# Substitutions in a minibinder against HspQ

The target is the bacterial heat shock protein HspQ.

Target sequence: MNGKWSIGAIVHHKKYDYRGVIISFDPYCRADEQWYENNRTQPTREQPWYHVLVDNSEATTYVAEENLELALAKQPIQHPLLTQFFSSYHQGRYYSLNLN

Starting binder sequence: MSSEAERAARRARAAIERMASPDPDEALRAYREAFRLIIENAGLFDRRLLRALLREFNEAGRERIRRLLRRSFKRLWSD

Folding the sequences together gives this model.
């Protein structure tokens, strides 16, 4: 099942007002019940959930599709893990080395 | 298939194996090298071999990402 946003897209969290870049997604929440019970927004597990590198942070978050929107600001993301996932940046999107 | 193609395929597969390194920097270097070796030598490979190398590379790449996520998940902030 495809998610609404692609890996490498720069997104904005609707409730916590941060930008980040999508590095992975699951078609449903794969976090364990203990983590989910402590999730502050409690979105439904039955939607895509995205791993996000948070701009200007060392943090990585795991965010339901309903809590994300495309970021208005397209400038690059600052994150120490960025180069582990992506090789280039172009016009508001990150790209990895992929052979399809 | 030529012996040049066989050597190139062995080099690519060796790099793919190193993508499994528990050291993220070594795994990243191996990922870049495997990509380069497959692209630079793609013209040497027959269709079946190229498809196999791509499958192996993509599988190793997905596993590398899973390892990175498992490490990040242990340090997760809330949503």
């Amino acid at each position: 099942m495809n998610g609404k946003w692609s890996i490498g897209a720069i997104v904005h969290h609707k409730k916590y007002d941060y930008r980040g870049v999508i590095i992975s997604f699951d078609p449903y929440c794969r976090a364990d019940e203990q983590w989910y019970e402590n999730n502050r927004t409690q979105p439904t597990r039955e939607q895509p959930w995205y791993h996000v590198l948070v701009d200007n942070s060392e943090a990585t978050t795991y965010v339901a599709e309903e809590n994300l929107e495309l970021a208005l600001a397209k400038q690059p993301i600052q994150h120490p893990l960025l180069t582990q996932f992506f090789s280039s940046y172009h016009q508001g999107r990150y790209y990895s080395l992929n052979l399809n | 298939m030529s012996s040049e193609a066989e050597r190139a395929a062995r080099r690519a597969r060796a790099a793919i194996e190193r993508m499994a390194s528990p050291d993220p920097d070594e795994a990243l270097r191996a990922y870049r090298e495997a990509f380069r070796l497959i692209i630079e030598n793609a013209g040497l490979f027959d269709r079946r071999l190229l498809r196999a190398l791509l499958r192996e590379f993509n599988e190793a790449g997905r596993e590398r990402i899973r390892r990175l996520l498992r490490r990040s998940f242990k340090r997760l902030w809330s949503d």

Every structure and every effect on binding reported here comes from computation, not from experiment.

## Helices 2 and 3 around target Q84, F85 and L97

The P24T variant of the binder shows far poorer predicted binding than the starting design. P24, in helix 2, only grazes target Q84, and the variant cannot be placed reliably on the target. So slight a contact does not explain the loss, and the starting design remains the running best.

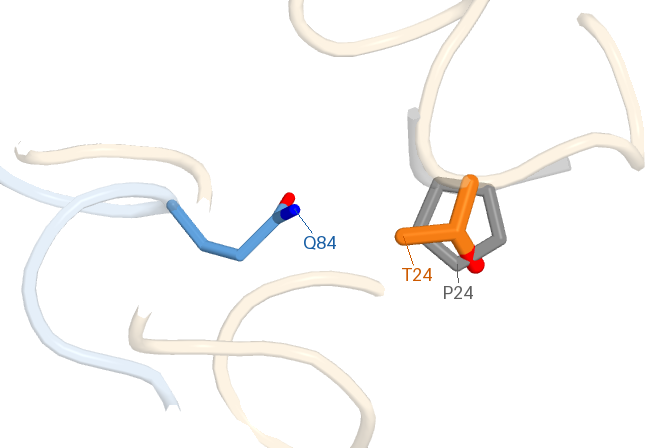
P24T near target Q84, with the variant laid onto the earlier pose, the old side chain gray, the new one orange and the target blue. In every panel, a dashed line is a polar contact in that particular model; the text goes by what most predictions agree on, which may be fewer bonds.

S72I, in binder helix 3, is predicted to enhance affinity. Serine rests against target T60 alone, whereas isoleucine also reaches target L81 and F85, which suggests that this hydrophobic patch suits a larger, nonpolar side chain. The pose shifts, and among other changes binder L69 trades target H51 for F85. S72I is carried forward.

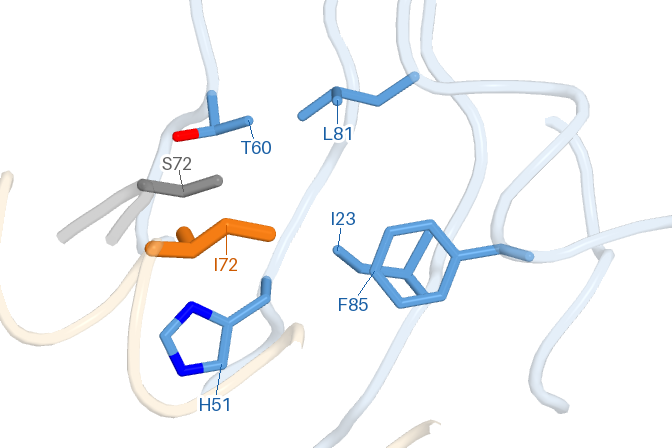
S72I among target I23, H51, T60, L81 and F85.

What D25A and L28P together produce in helix 2 is far weaker predicted binding. In the running best, D25 hydrogen-bonds to target Q84 and L28 lies against the same residue, but the variant yields no trustworthy pose. Alanine cannot make that bond and proline tends to disrupt helices, so either substitution could be responsible. Neither is kept.

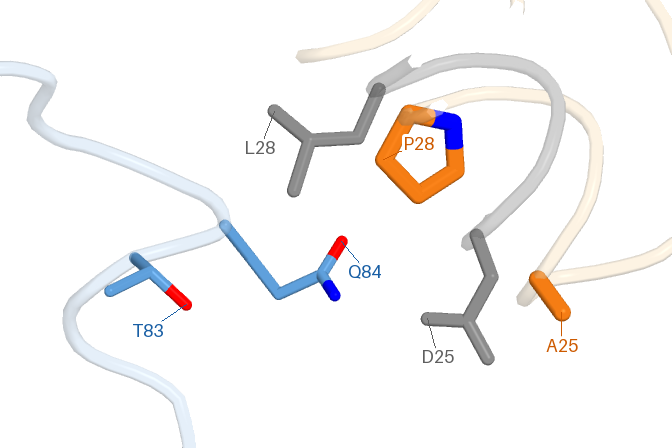
D25A and L28P beside target T83 and Q84.

The Y31S variant shows poorer predicted binding and is set aside. From helix 2, the tyrosine lies against target L97 and hydrogen-bonds to its backbone, while serine only brushes target N98. Serine is probably too short to replace those contacts, and a new one between binder W77 and target R30 does not compensate.

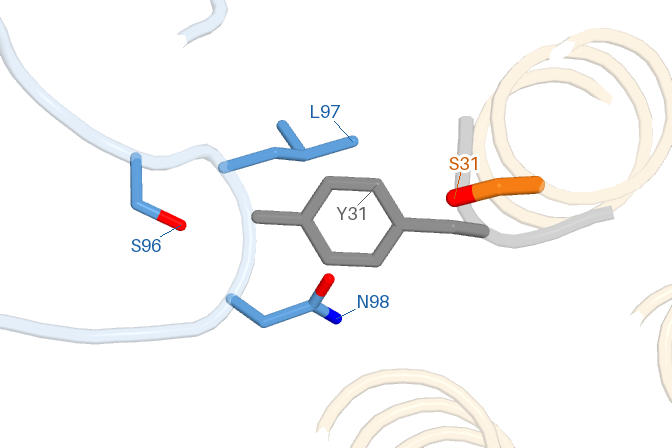
Y31S near target S96, L97 and N98.

Y31V, at the same position, is computed to reduce affinity sharply. Valine has neither the reach nor the hydroxyl of tyrosine and holds no stable contact with the target, and the binder adopts a different pose. The contact with target L97 may help to orient this version of the binder, and Y31 stays in the running best.

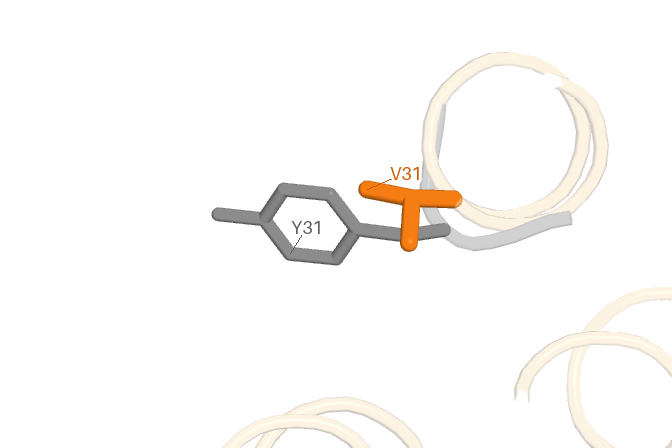
Y31V, with the old binder laid onto the new pose and no target residue close enough to draw.

What L69I produces in helix 3 is much tighter predicted binding. Isoleucine keeps the contacts of leucine with target I23, S24 and F85 and adds target H51, while binder R75 gains a hydrogen bond to the backbone of target T60. The two side chains are the same size, so shape is the likely cause: branching nearer the backbone seems to fit the target's strands better. L69I joins S72I in the running best.

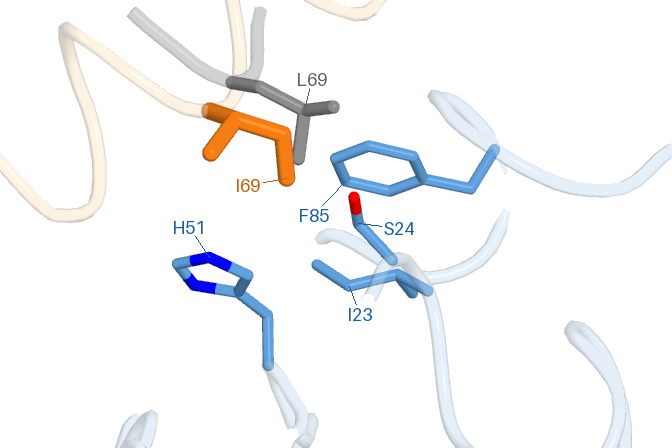
L69I against target I23, S24, H51 and F85.

## The binder's C-terminal end and the face of helix 2

The L76F variant shows poorer modelled binding and is not kept. Near the end of helix 3, leucine nestles against target A31, W35 and Y62, and its backbone hydrogen-bonds to that of target D32. Phenylalanine retains only W35, and binder F73, R75 and S78 also lose contacts. The rigid, flat ring probably fits poorly and displaces its neighbours.

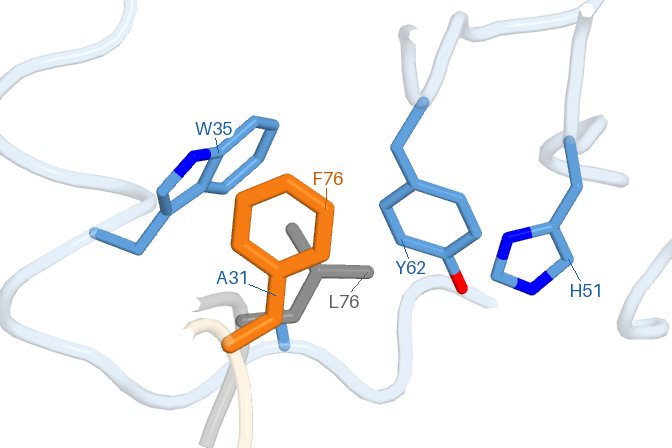
L76F among target A31, W35, H51 and Y62.

L28Y, in helix 2, is classed by the prediction as strongly affinity-reducing. Tyrosine preserves the contact of leucine with target Q84, and also leans on target T83 and hydrogen-bonds to its backbone. These contacts do not account for the loss, and they show that a richer set of interactions need not make a better design. L28 is retained.

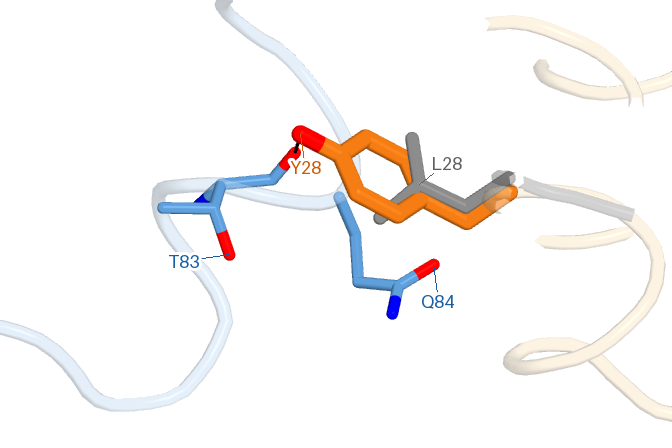
L28Y beside target T83 and Q84.

R32M, further along helix 2, produces weaker predicted binding and is dropped. Arginine lightly touches target T83 and L97, and methionine just reaches L97. The clearer changes lie elsewhere: binder I38 leaves target L99, and binder R75 and L76 lose their hydrogen bonds to the target backbone. The effect therefore appears indirect.

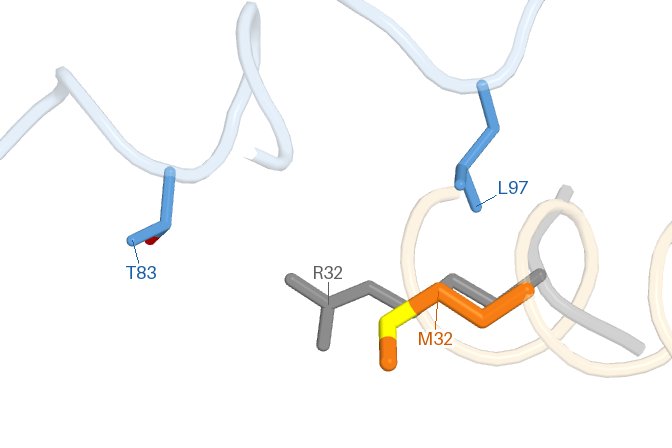
R32M near target T83 and L97.

The S78R variant shows poorer predicted binding. In the binder's terminal loop, serine hydrogen-bonds to target D32 through both its backbone and its side chain, whereas arginine keeps only the backbone bond. A short, well-placed hydroxyl seems to serve this aspartate better than a long side chain of opposite charge. The running best keeps S78.

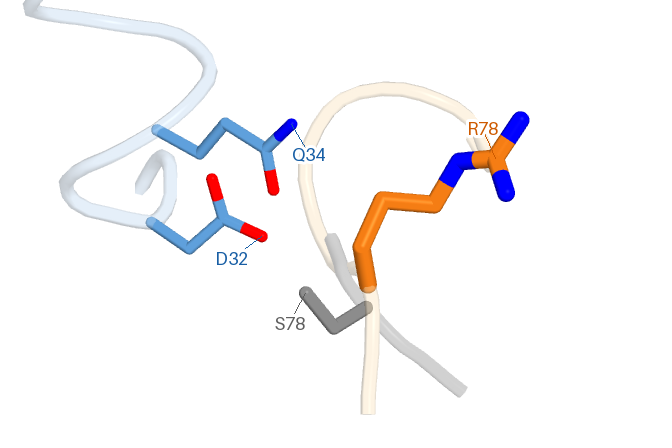
S78R beside target D32 and Q34.

L76W is predicted to reduce affinity greatly and is not carried forward. Tryptophan contacts target W35, T61 and Y62 but gives up target A31 and the backbone bond with D32, and binder R75 again loses its bond to target T60. Together with L76F, this suggests that the site accommodates leucine better than a bulky ring, despite its aromatic lining.

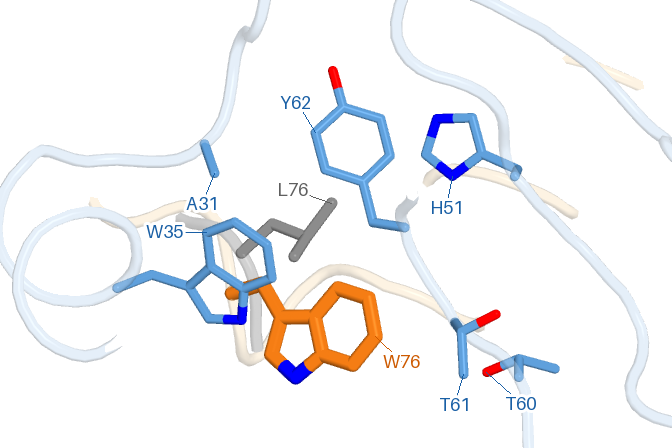
L76W among target A31, W35, H51, T60, T61 and Y62.

## Polar contacts of helix 3 and the interface rim

What R64Y produces is far weaker predicted binding. From helix 3, arginine hydrogen-bonds to the backbone of target Q84, and with tyrosine no dependable pose emerges. A stiff aromatic side chain probably cannot stand in for this flexible hydrogen-bond donor, so R64 stays.

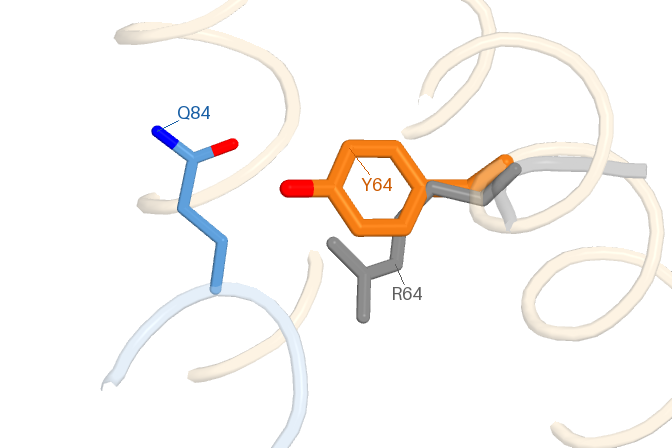
R64Y near target Q84.

The variant combining Y31T and L54K shows better predicted binding. In helix 3, lysine lies against target L99 as leucine does, and adds a hydrogen bond to the backbone of target N100. Its long aliphatic stem and charged tip plausibly suit this end of the target chain. Threonine at binder position 31 loses the tyrosine's hydrogen bond and only skims target L97, but binder F57 now meets that residue, which may explain why losing Y31 is tolerated here. Neither substitution is tested alone, so neither can be credited, and both enter the running best.

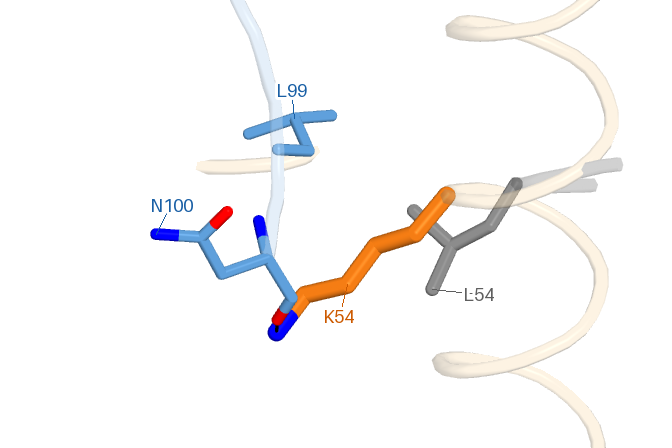
L54K beside target L99 and N100.

R75D, in helix 3, is computed to be strongly affinity-reducing and is discarded. Arginine hydrogen-bonds to both the backbone and the side chain of target T60, while the aspartate variant has no reliable placement. Aspartate is short, negatively charged and unable to donate such bonds, any of which could contribute.

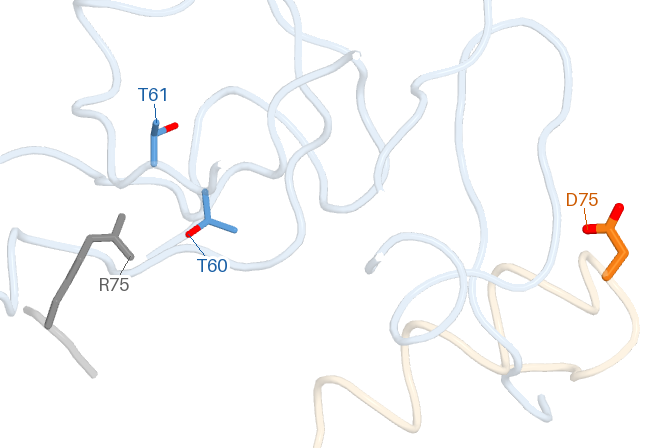
R75D near target T60 and T61, with the variant laid onto the earlier pose.

P24T, now made in the current running best, leaves predicted binding about the same. Threonine, like proline, only grazes target Q84, although binder D25 loses its hydrogen bond to that residue. The contrast with P24T in the starting design suggests that an interface better anchored elsewhere can absorb a change at its rim. The substitution is not adopted.

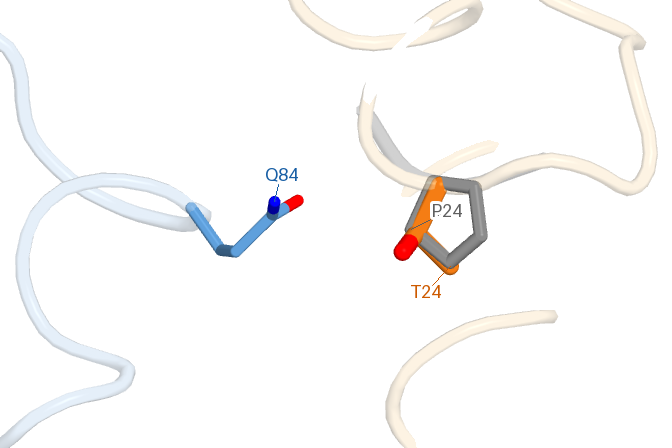
P24T beside target Q84.

## Packing around target L99 and the target's strands

The variant with N58D and L76G, both in helix 3, shows poorer predicted binding. N58 touches target L99 and hydrogen-bonds to its backbone, and L76 occupies the site at target A31, W35 and Y62. Neither replacement keeps a stable contact. The pose shifts, bringing binder W77 and S78 to target Y62 while binder K54, F57 and F73 lose contacts. Either the missing amide donor or the missing leucine side chain could be the cause, and the running best is unchanged.

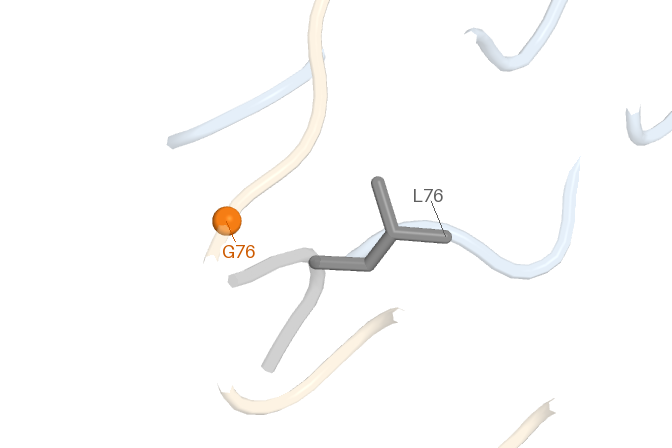
L76G, with the old binder laid onto the new pose and no target residue close enough to draw.

I38A, in helix 2, is predicted to cut affinity sharply. Isoleucine is part of the hydrophobic cluster around target L99, whereas alanine makes no lasting contact and the binder takes a different pose. Nonpolar bulk here probably helps to hold the binder in register, and I38 is retained.

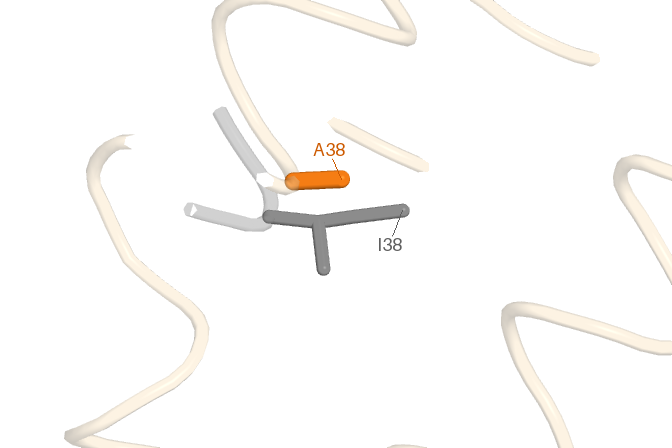
I38A, with the old binder laid onto the new pose and no target residue near enough to show.

What R32Q produces is essentially unaltered predicted binding. Glutamine keeps the glancing contact of arginine with target L97 and loses that with target T83. The positive charge thus seems dispensable, and comparison with R32M hints that this position prefers a polar side chain. The running best keeps R32.

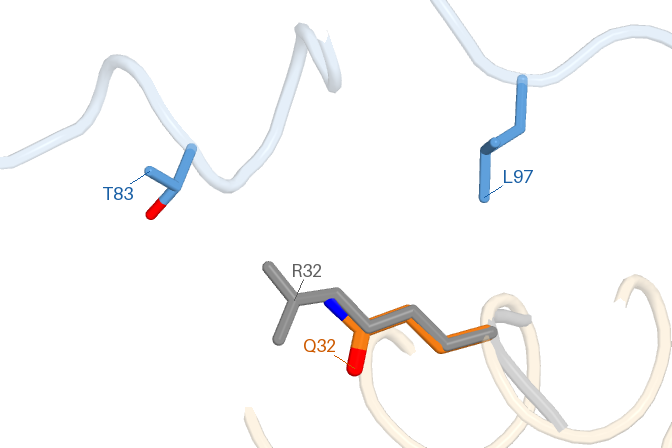
R32Q near target T83 and L97.

The variant pairing P24N with F73L shows poorer predicted binding and is not kept. Asparagine, like proline, scarcely reaches target Q84. In helix 3, F73 spans target I23, H51, T60 and T61, but leucine reaches only H51, and binder R75 loses its hydrogen bonds to target T60. Reduced coverage of the strands is a plausible cause, although the two substitutions are not separated.

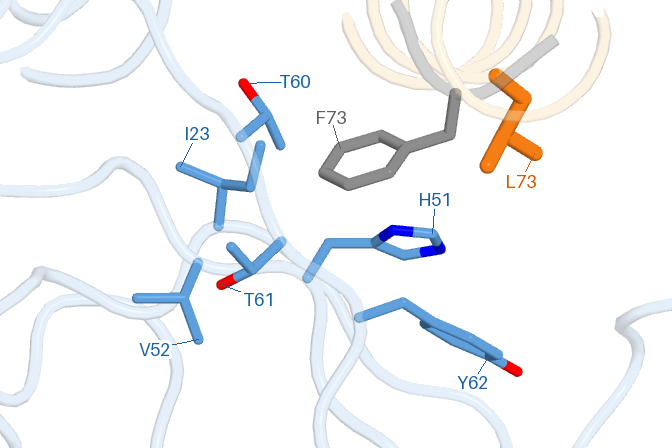
F73L among target I23, H51, V52, T60, T61 and Y62.

## The whole interface

The best design overall carries Y31T, L54K, L69I and S72I. Its interface is modelled with confidence, and its predicted binding is far better than that of the starting design.

Final binder sequence: MSSEAERAARRARAAIERMASPDPDEALRATREAFRLIIENAGLFDRRLLRALKREFNEAGRERIRRLIRRIFKRLWSD

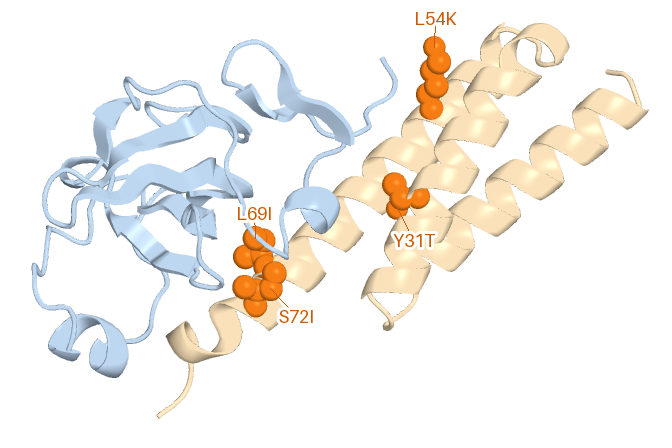
The final complex, with the target pale blue, the binder pale orange and the side chains that differ from the start as orange spheres.

The predictions favor a binder whose helix 3 presents a closely fitted hydrophobic face. Isoleucines at positions 69 and 72 bridge the target's strands and target F85, F73 covers the adjoining strand surface, and leucine at 76 fits beside target W35 and Y62. A second anchor surrounds target L97 and L99 with binder F35, I38, I39 and F57, where position 38 appears to need more bulk than alanine offers.

Around these patches, the predictions favor hydrogen-bond donors that reach the target backbone: binder R64 to target Q84 and binder R75 to target T60. Binder K54 and N58 play the same role at target N100 and L99, though their evidence comes only from paired substitutions. Serine at binder position 78 suits target D32.

The predictions disfavor aromatic side chains at binder positions 28, 64 and 76, an acid at 75, methionine at 32, and the pairing of D25A with L28P. Shrinking Y31 is unfavorable in both single substitutions, yet threonine is accommodated alongside K54, so each substitution is best judged in the design that will carry it.